# Minibinder design against tRNA(adenine(34)) deaminase

Target sequence: MNTNHTRFMNEAIKEAKIGLNEGGIPIGSVIVYKDQIIGRGHNQRVQNGNPLLHGEMDALQNAGRLDSSIYRESTIYSTLSPCIMCSGTIVHYKIPILVVGENETVKDTTMCEDFLIDNKIEIINMDVDECKSMMSTFIHNNKELWFEDISI

Starting binder: FHAFLKSLSLEEFPDFAIELMNWYIAKQIENGGPDSEEGLSDEELYMVRRTRMELSRMWYKGEADPEFEEFIKSVL

Predicted starting complex, target first:
Amino acid sequence: MNTNHTRFMNEAIKEAKIGLNEGGIPIGSVIVYKDQIIGRGHNQRVQNGNPLLHGEMDALQNAGRLDSSIYRESTIYSTLSPCIMCSGTIVHYKIPILVVGENETVKDTTMCEDFLIDNKIEIINMDVDECKSMMSTFIHNNKELWFEDISI
Amino acid sequence: FHAFLKSLSLEEFPDFAIELMNWYIAKQIENGGPDSEEGLSDEELYMVRRTRMELSRMWYKGEADPEFEEFIKSVL
Repeated sequence: MNTNHTRFMNEAIKEAKIGLNEGGIPIGSVIVYKDQIIGRGHNQRVQNGNPLLHGEMDALQNAGRLDSSIYRESTIYSTLSPCIMCSGTIVHYKIPILVVGENETVKDTTMCEDFLIDNKIEIINMDVDECKSMMSTFIHNNKELWFEDISI
Repeated sequence: FHAFLKSLSLEEFPDFAIELMNWYIAKQIENGGPDSEEGLSDEELYMVRRTRMELSRMWYKGEADPEFEEFIKSVL
């Protein structure tokens, strides 16, 4: 068991909180290569007016242009199980390990999880109460913004 | 299968997980060692990965008793 997962999930949670304080959707991500964060970010739909910048995508963008071998040795941490757009990007770059804070506040994560698993991505679910409560509170108070971001 | 895993009680899931993961480890040894996926169907690999995902959840949530916790540590 990798003892650093708690540490790096806490960094993803920090990104989610930054996003929340900015008035955005509180979903944060970090990308870790050899115990170093090489990219971090959070959902930027509100902040940047950018529907493509989910937390995972923002973290990848901020990691910058990298050789493909670096992604293949990386772990991505997200406070919430990824949508299909982000799942496709994780598969595309063959990031072998995905660690999620929770998979309960989204209605159904099974399809994306199946896609990731079928493409040999290991998923670790930490089931973090703080991630679930932060996201549940946000969804309750911001249903239209959330539905917009998940295309409902 | 995912619905099946969710239907298992706290007492039932450990026995299932131990049986599946021991079978998987035996397959890895038979087929070329650790991390070998040779000779496994897509369904079998799916079952293993889904079960490992639930094992990780139990570990971080603190839902495993000490003996099962040691098992989880040995297979993750």

All structures and effects on binding described here came from a prediction model, not from laboratory measurement.

## S56P and L76E

Against the target, S56P with L76E made for a far worse predicted binder. In binder helix 3, S56 had rested against target I124 and hydrogen-bonded to the backbone of N125, while the binder's terminal L76 had touched target M1. The mutant could not be placed reliably. Proline lacks a hydroxyl and strains helices, a plausible cause, though L76E may have contributed.

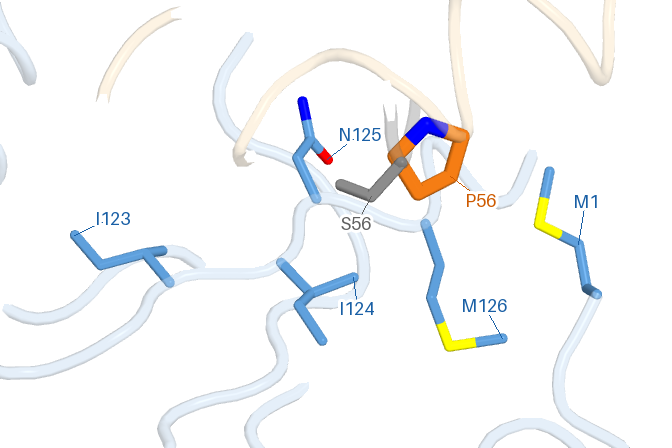
S56P near target M1 and I123 to M126, with the old side chain gray, the new one orange and target residues blue. Each close-up shows one of several predicted models, with close polar atoms joined by dashes; the text follows the consensus of the predictions, so the two can differ.

## P14A and D15A

As a result of P14A and D15A, predicted affinity was gained. Neither helix 2 position made lasting contact with the target before or after, so contacts did not explain the gain; alanine may have steadied the helix. Both replacements entered the parent sequence, the best design so far.

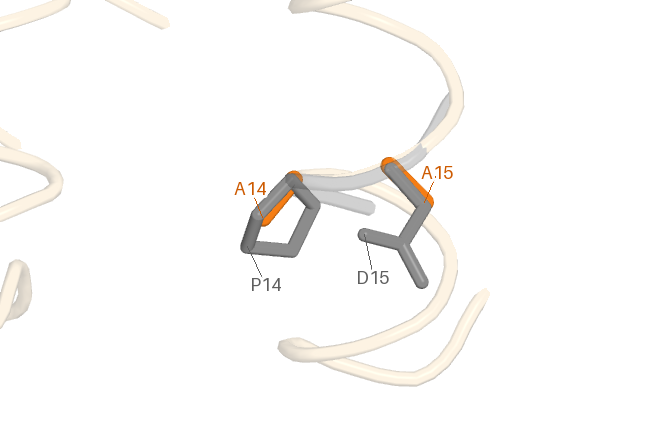
P14A and D15A, with no target residue near enough to draw.

## L40F

The model said L40F strengthened the interface. This binder loop position had no persistent target partner as leucine or phenylalanine, leaving the benefit unexplained. F40 joined the parent sequence.

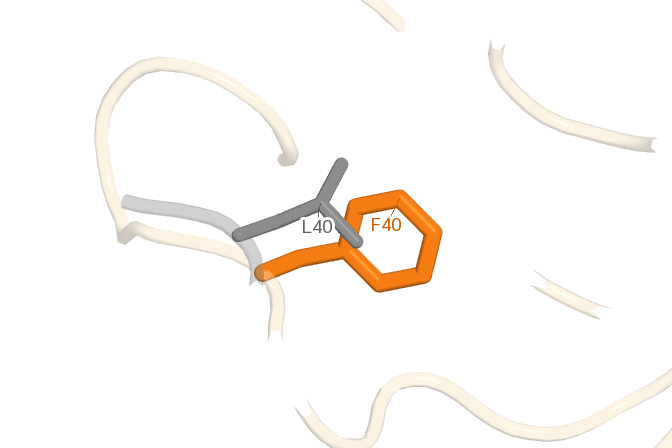
L40F, with no target residue within drawing range.

## Y46L, M53H and S56A

Given Y46L, M53H and S56A, the model expected greatly diminished binding. Binder Y46 had hydrogen-bonded to target D114 and leaned on I117, while binder M53 had nestled among target E113, I123 and N125. No dependable pose remained, perhaps because hydroxyls were removed or because histidine was too polar for methionine's site. The parent sequence was kept.

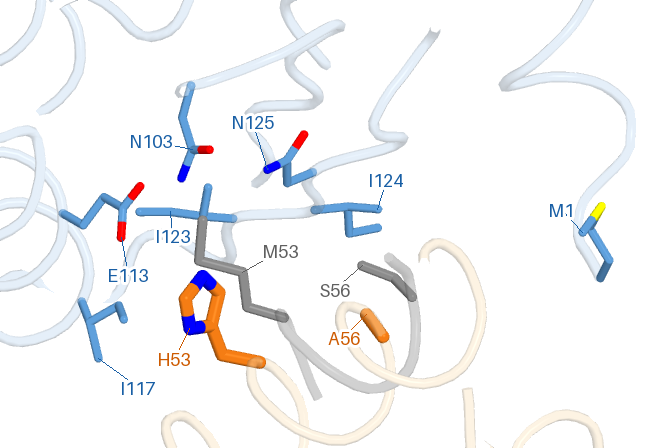
M53H and S56A amid target residues including E113, I117 and I123 to N125.

## E19D and W59Y

E19D with W59Y made for an essentially unchanged binder in the prediction. Binder position 19 engaged the target in neither form. Target M1 lost its contacts with binder positions 59, 60 and 76, while binder Y60 picked up target I124, possibly in compensation. Neither replacement was carried forward.

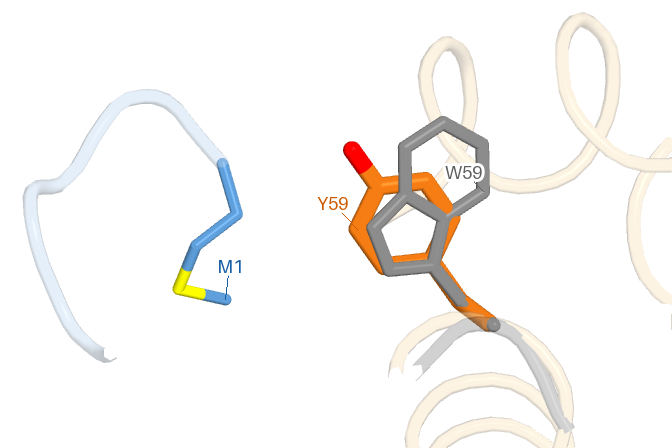
W59Y beside target M1.

## L10K, Y46H and W59F

With L10K, Y46H and W59F, computed affinity rose. Binder H46 still lay against target D114 and I117, but hydrogen-bonded to D118 instead of D114. Binder F59 retained target M1, binder Y60 added target I124, and K10 stayed outside the interface. Histidine's compact polar ring may have suited this acidic patch, although no replacement could be credited alone. All three entered the parent sequence.

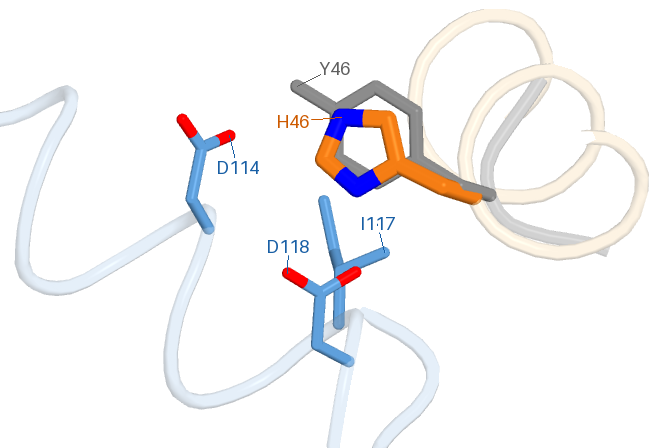
Y46H with target D114, I117 and D118.

## M53W

According to the model, M53W severely weakened the interface. Tryptophan kept methionine's partners and also reached target V100, N103 and I124, but the salt bridge from binder R49 to target E122 disappeared. The rigid ring may have nudged helix 3 out of position, costing more than the wider contact returned. M53 stayed.

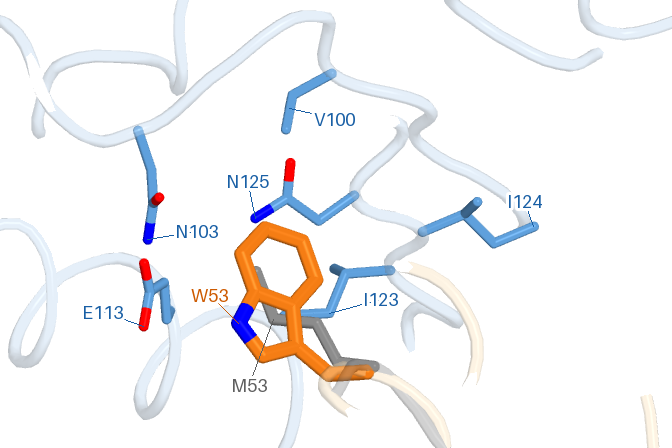
M53W among target V100, N103, E113 and I123 to N125.

## R52Y and M53Y

Given R52Y and M53Y, expected binding was sharply diminished. Binder position 52 traded its salt bridge to target E122 for a hydrogen bond and packing. Y53 reached target V100 and I124 and hydrogen-bonded to E113. Meanwhile binder R49 lost its bridge to E122, and F59 and Y60 left target M1. The neutral hydrogen bonds apparently could not offset these losses, and the mutant was dropped.

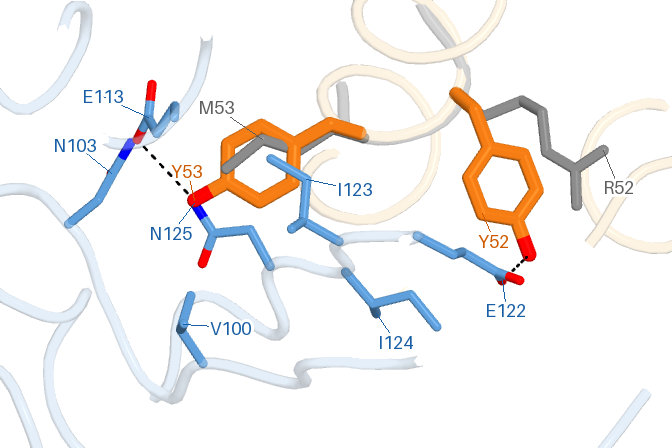
R52Y and M53Y with target residues including V100, E113 and E122.

## R49D

Against the target, R49D made for a much poorer modelled binder. R49 had lain along target I117 and K120 and paired with E122. Aspartate held none of these, and the binder shifted its pose, plausibly because a short acidic side chain was repelled by E122. The parent sequence kept R49.

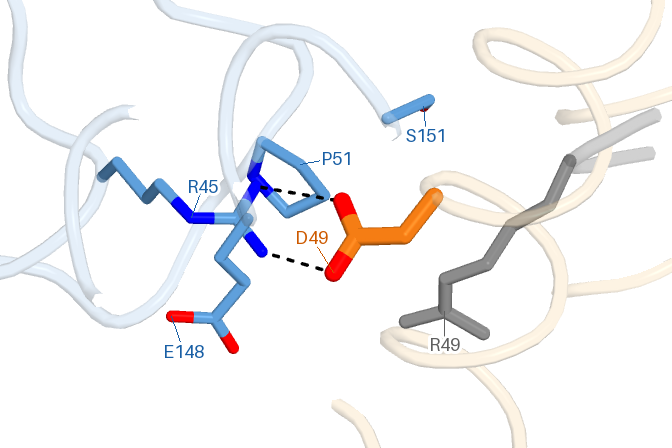
R49D, with the old binder overlaid on the new pose, near target R45, P51, E148 and S151.

## R49K, R52L and L76M

As a result of R49K, R52L and L76M, much predicted affinity was lost. Both arginines had paired with target E122, and L76 had touched target M1; the mutant found no convincing placement. Leucine's lack of charge or lysine's shorter reach could have been responsible, though L76M was not ruled out. None was retained.

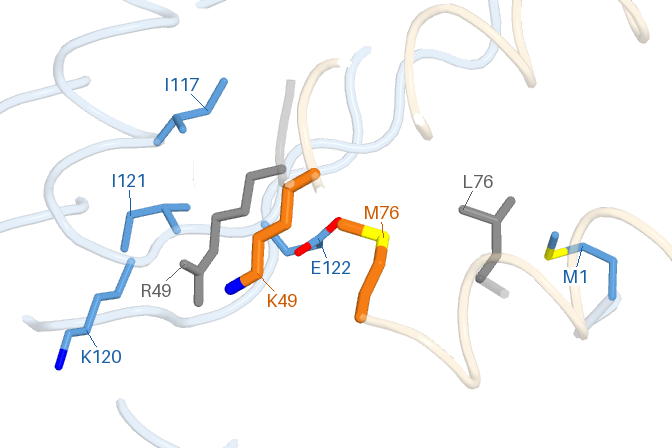
R49K and L76M overlaid on the parent's pose, with target M1, I117 and K120 to E122.

## S56I

The model said S56I weakened the interface drastically. The complex was no longer reliably defined. Isoleucine could not reproduce serine's hydrogen bond to the target N125 backbone, and its branched bulk probably crowded target I124. S56 remained.

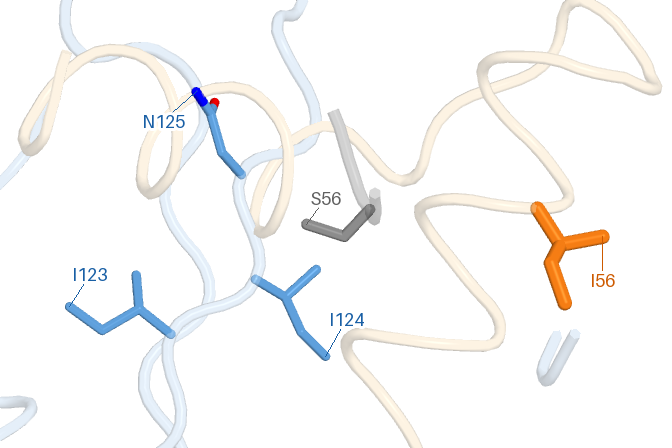
S56I overlaid on the parent's pose, beside target I123, I124 and N125.

## M53F and K61E

Given M53F and K61E, the model expected far weaker binding. F53 spread onto target V100 and I124, while E61 gave up lysine's salt bridge to target D129 and brought negative charge near D127. Binder R57 gained a bridge to target E104, but binder R49 lost its bridge to target E122 and binder Y60 left target I124. Ring bulk, charge repulsion or both may have hurt. The parent sequence stood.

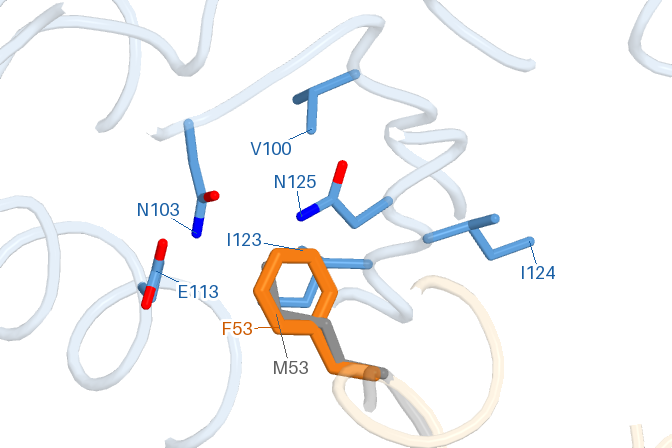
M53F surrounded by target V100, N103, E113 and I123 to N125.

## H46Y, M53A and S56R

H46Y, M53A and S56R made for a far worse predicted binder, with no trustworthy pose. Position 46 gave up the histidine that had bonded to target D118, but tyrosine had been tolerated there earlier. Likelier causes were alanine leaving a gap by target I123 and arginine crowding the N125 backbone. The mutant was set aside.

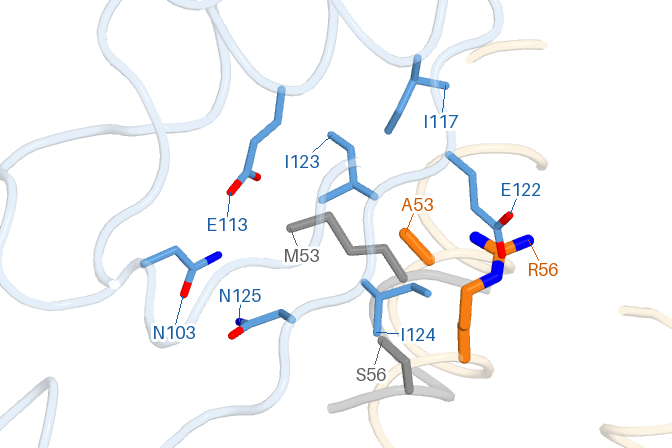
M53A and S56R with target residues including E113 and E122 to N125.

## M53A, S56V and F59E

As a result of M53A, S56V and F59E, computed affinity fell steeply. A53 only grazed target I123, V56 met I124 without bonding to N125, and E59 still touched target M1. Binder R49, R50 and K61 gained hydrogen bonds to the target backbone, but R49 lost its E122 bridge, and binder H46 and R50 stopped packing against target I117 and E113, respectively. Helix 3 seemed to have settled less snugly, and the parent sequence was kept.

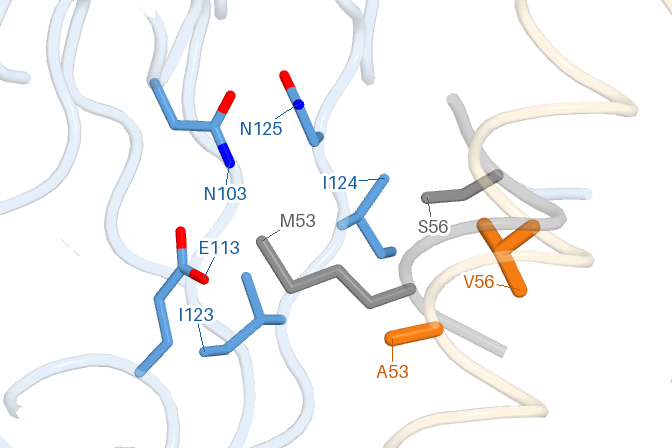
M53A and S56V facing target N103, E113 and I123 to N125.

## R52S

The model indicated that R52S greatly weakened the interface. Serine no longer engaged target E122, and binder R49 lost its salt bridge there too, suggesting that the arginines held this carboxylate cooperatively. R52 stayed.

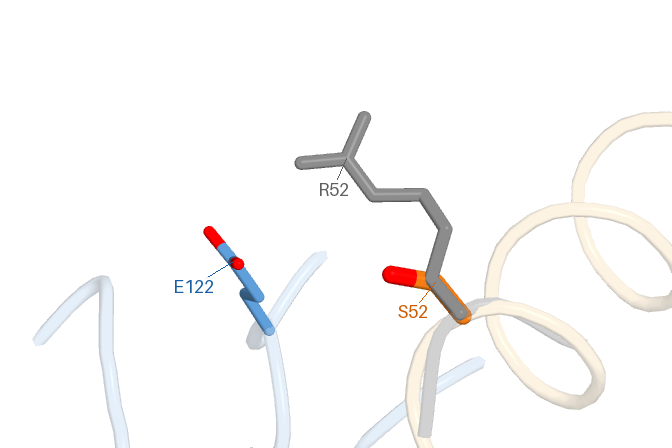
R52S opposite target E122.

## E37A and H46R

Given E37A and H46R, the model expected diminished binding. The binder loop lost E37's faint contact with target K120. R46 stayed against target D114 and I117 and formed a salt bridge with D118, but binder R49's bridge to target E122 broke. That exchange may have been unfavorable, though neither replacement was tested alone. Neither was adopted.

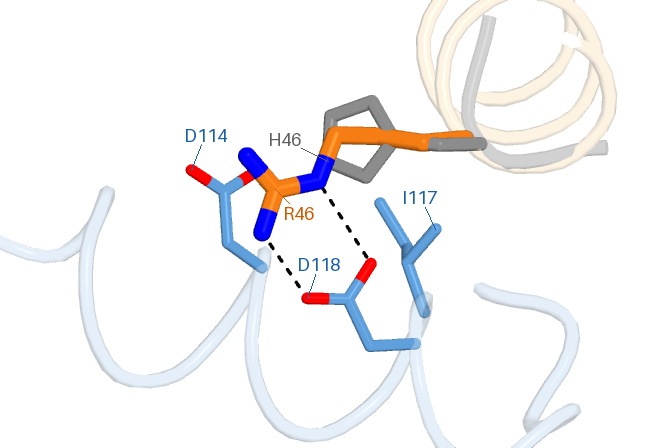
H46R alongside target D114, I117 and D118.

## The design with L10K, P14A, D15A, L40F, Y46H and W59F

The best design carried these six replacements and was predicted to bind far better than the starting binder, with a confidently modelled interface.

Final binder: FHAFLKSLSKEEFAAFAIELMNWYIAKQIENGGPDSEEGFSDEELHMVRRTRMELSRMFYKGEADPEFEEFIKSVL

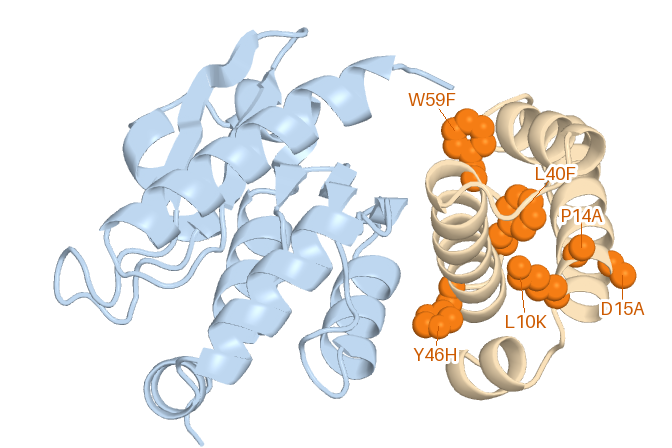
The whole complex, with the target pale blue, the binder pale orange and side chains changed from the start as orange spheres.

## What the predictions favored

The predictions favored a positively charged helix 3 laid across the target's acidic and hydrophobic surface. Single replacements gave the clearest support for binder arginines at 49 and 52 to pair with target E122, a flexible methionine at 53 against target I123, and a small serine at 56 bonding to the target N125 backbone.

Around these, the best binder had histidine at 46 near target D118, and aromatics at 59 and 60 by target M1. Binder R50, R57 and K61 formed salt bridges with target E113/D114, D127 and D129, respectively, and binder H2 hydrogen-bonded to target T110, though none was varied alone. Replacements away from the interface also helped.

The predictions argued against aromatic rings at 53, bulk at 56 and loss of either arginine at 49 or 52. Alanine at 53 and glutamate at 61 also fared badly, but only in combinations. Every mutant that lost the bridge between binder R49 and target E122 was predicted to bind worse, whatever contacts it gained.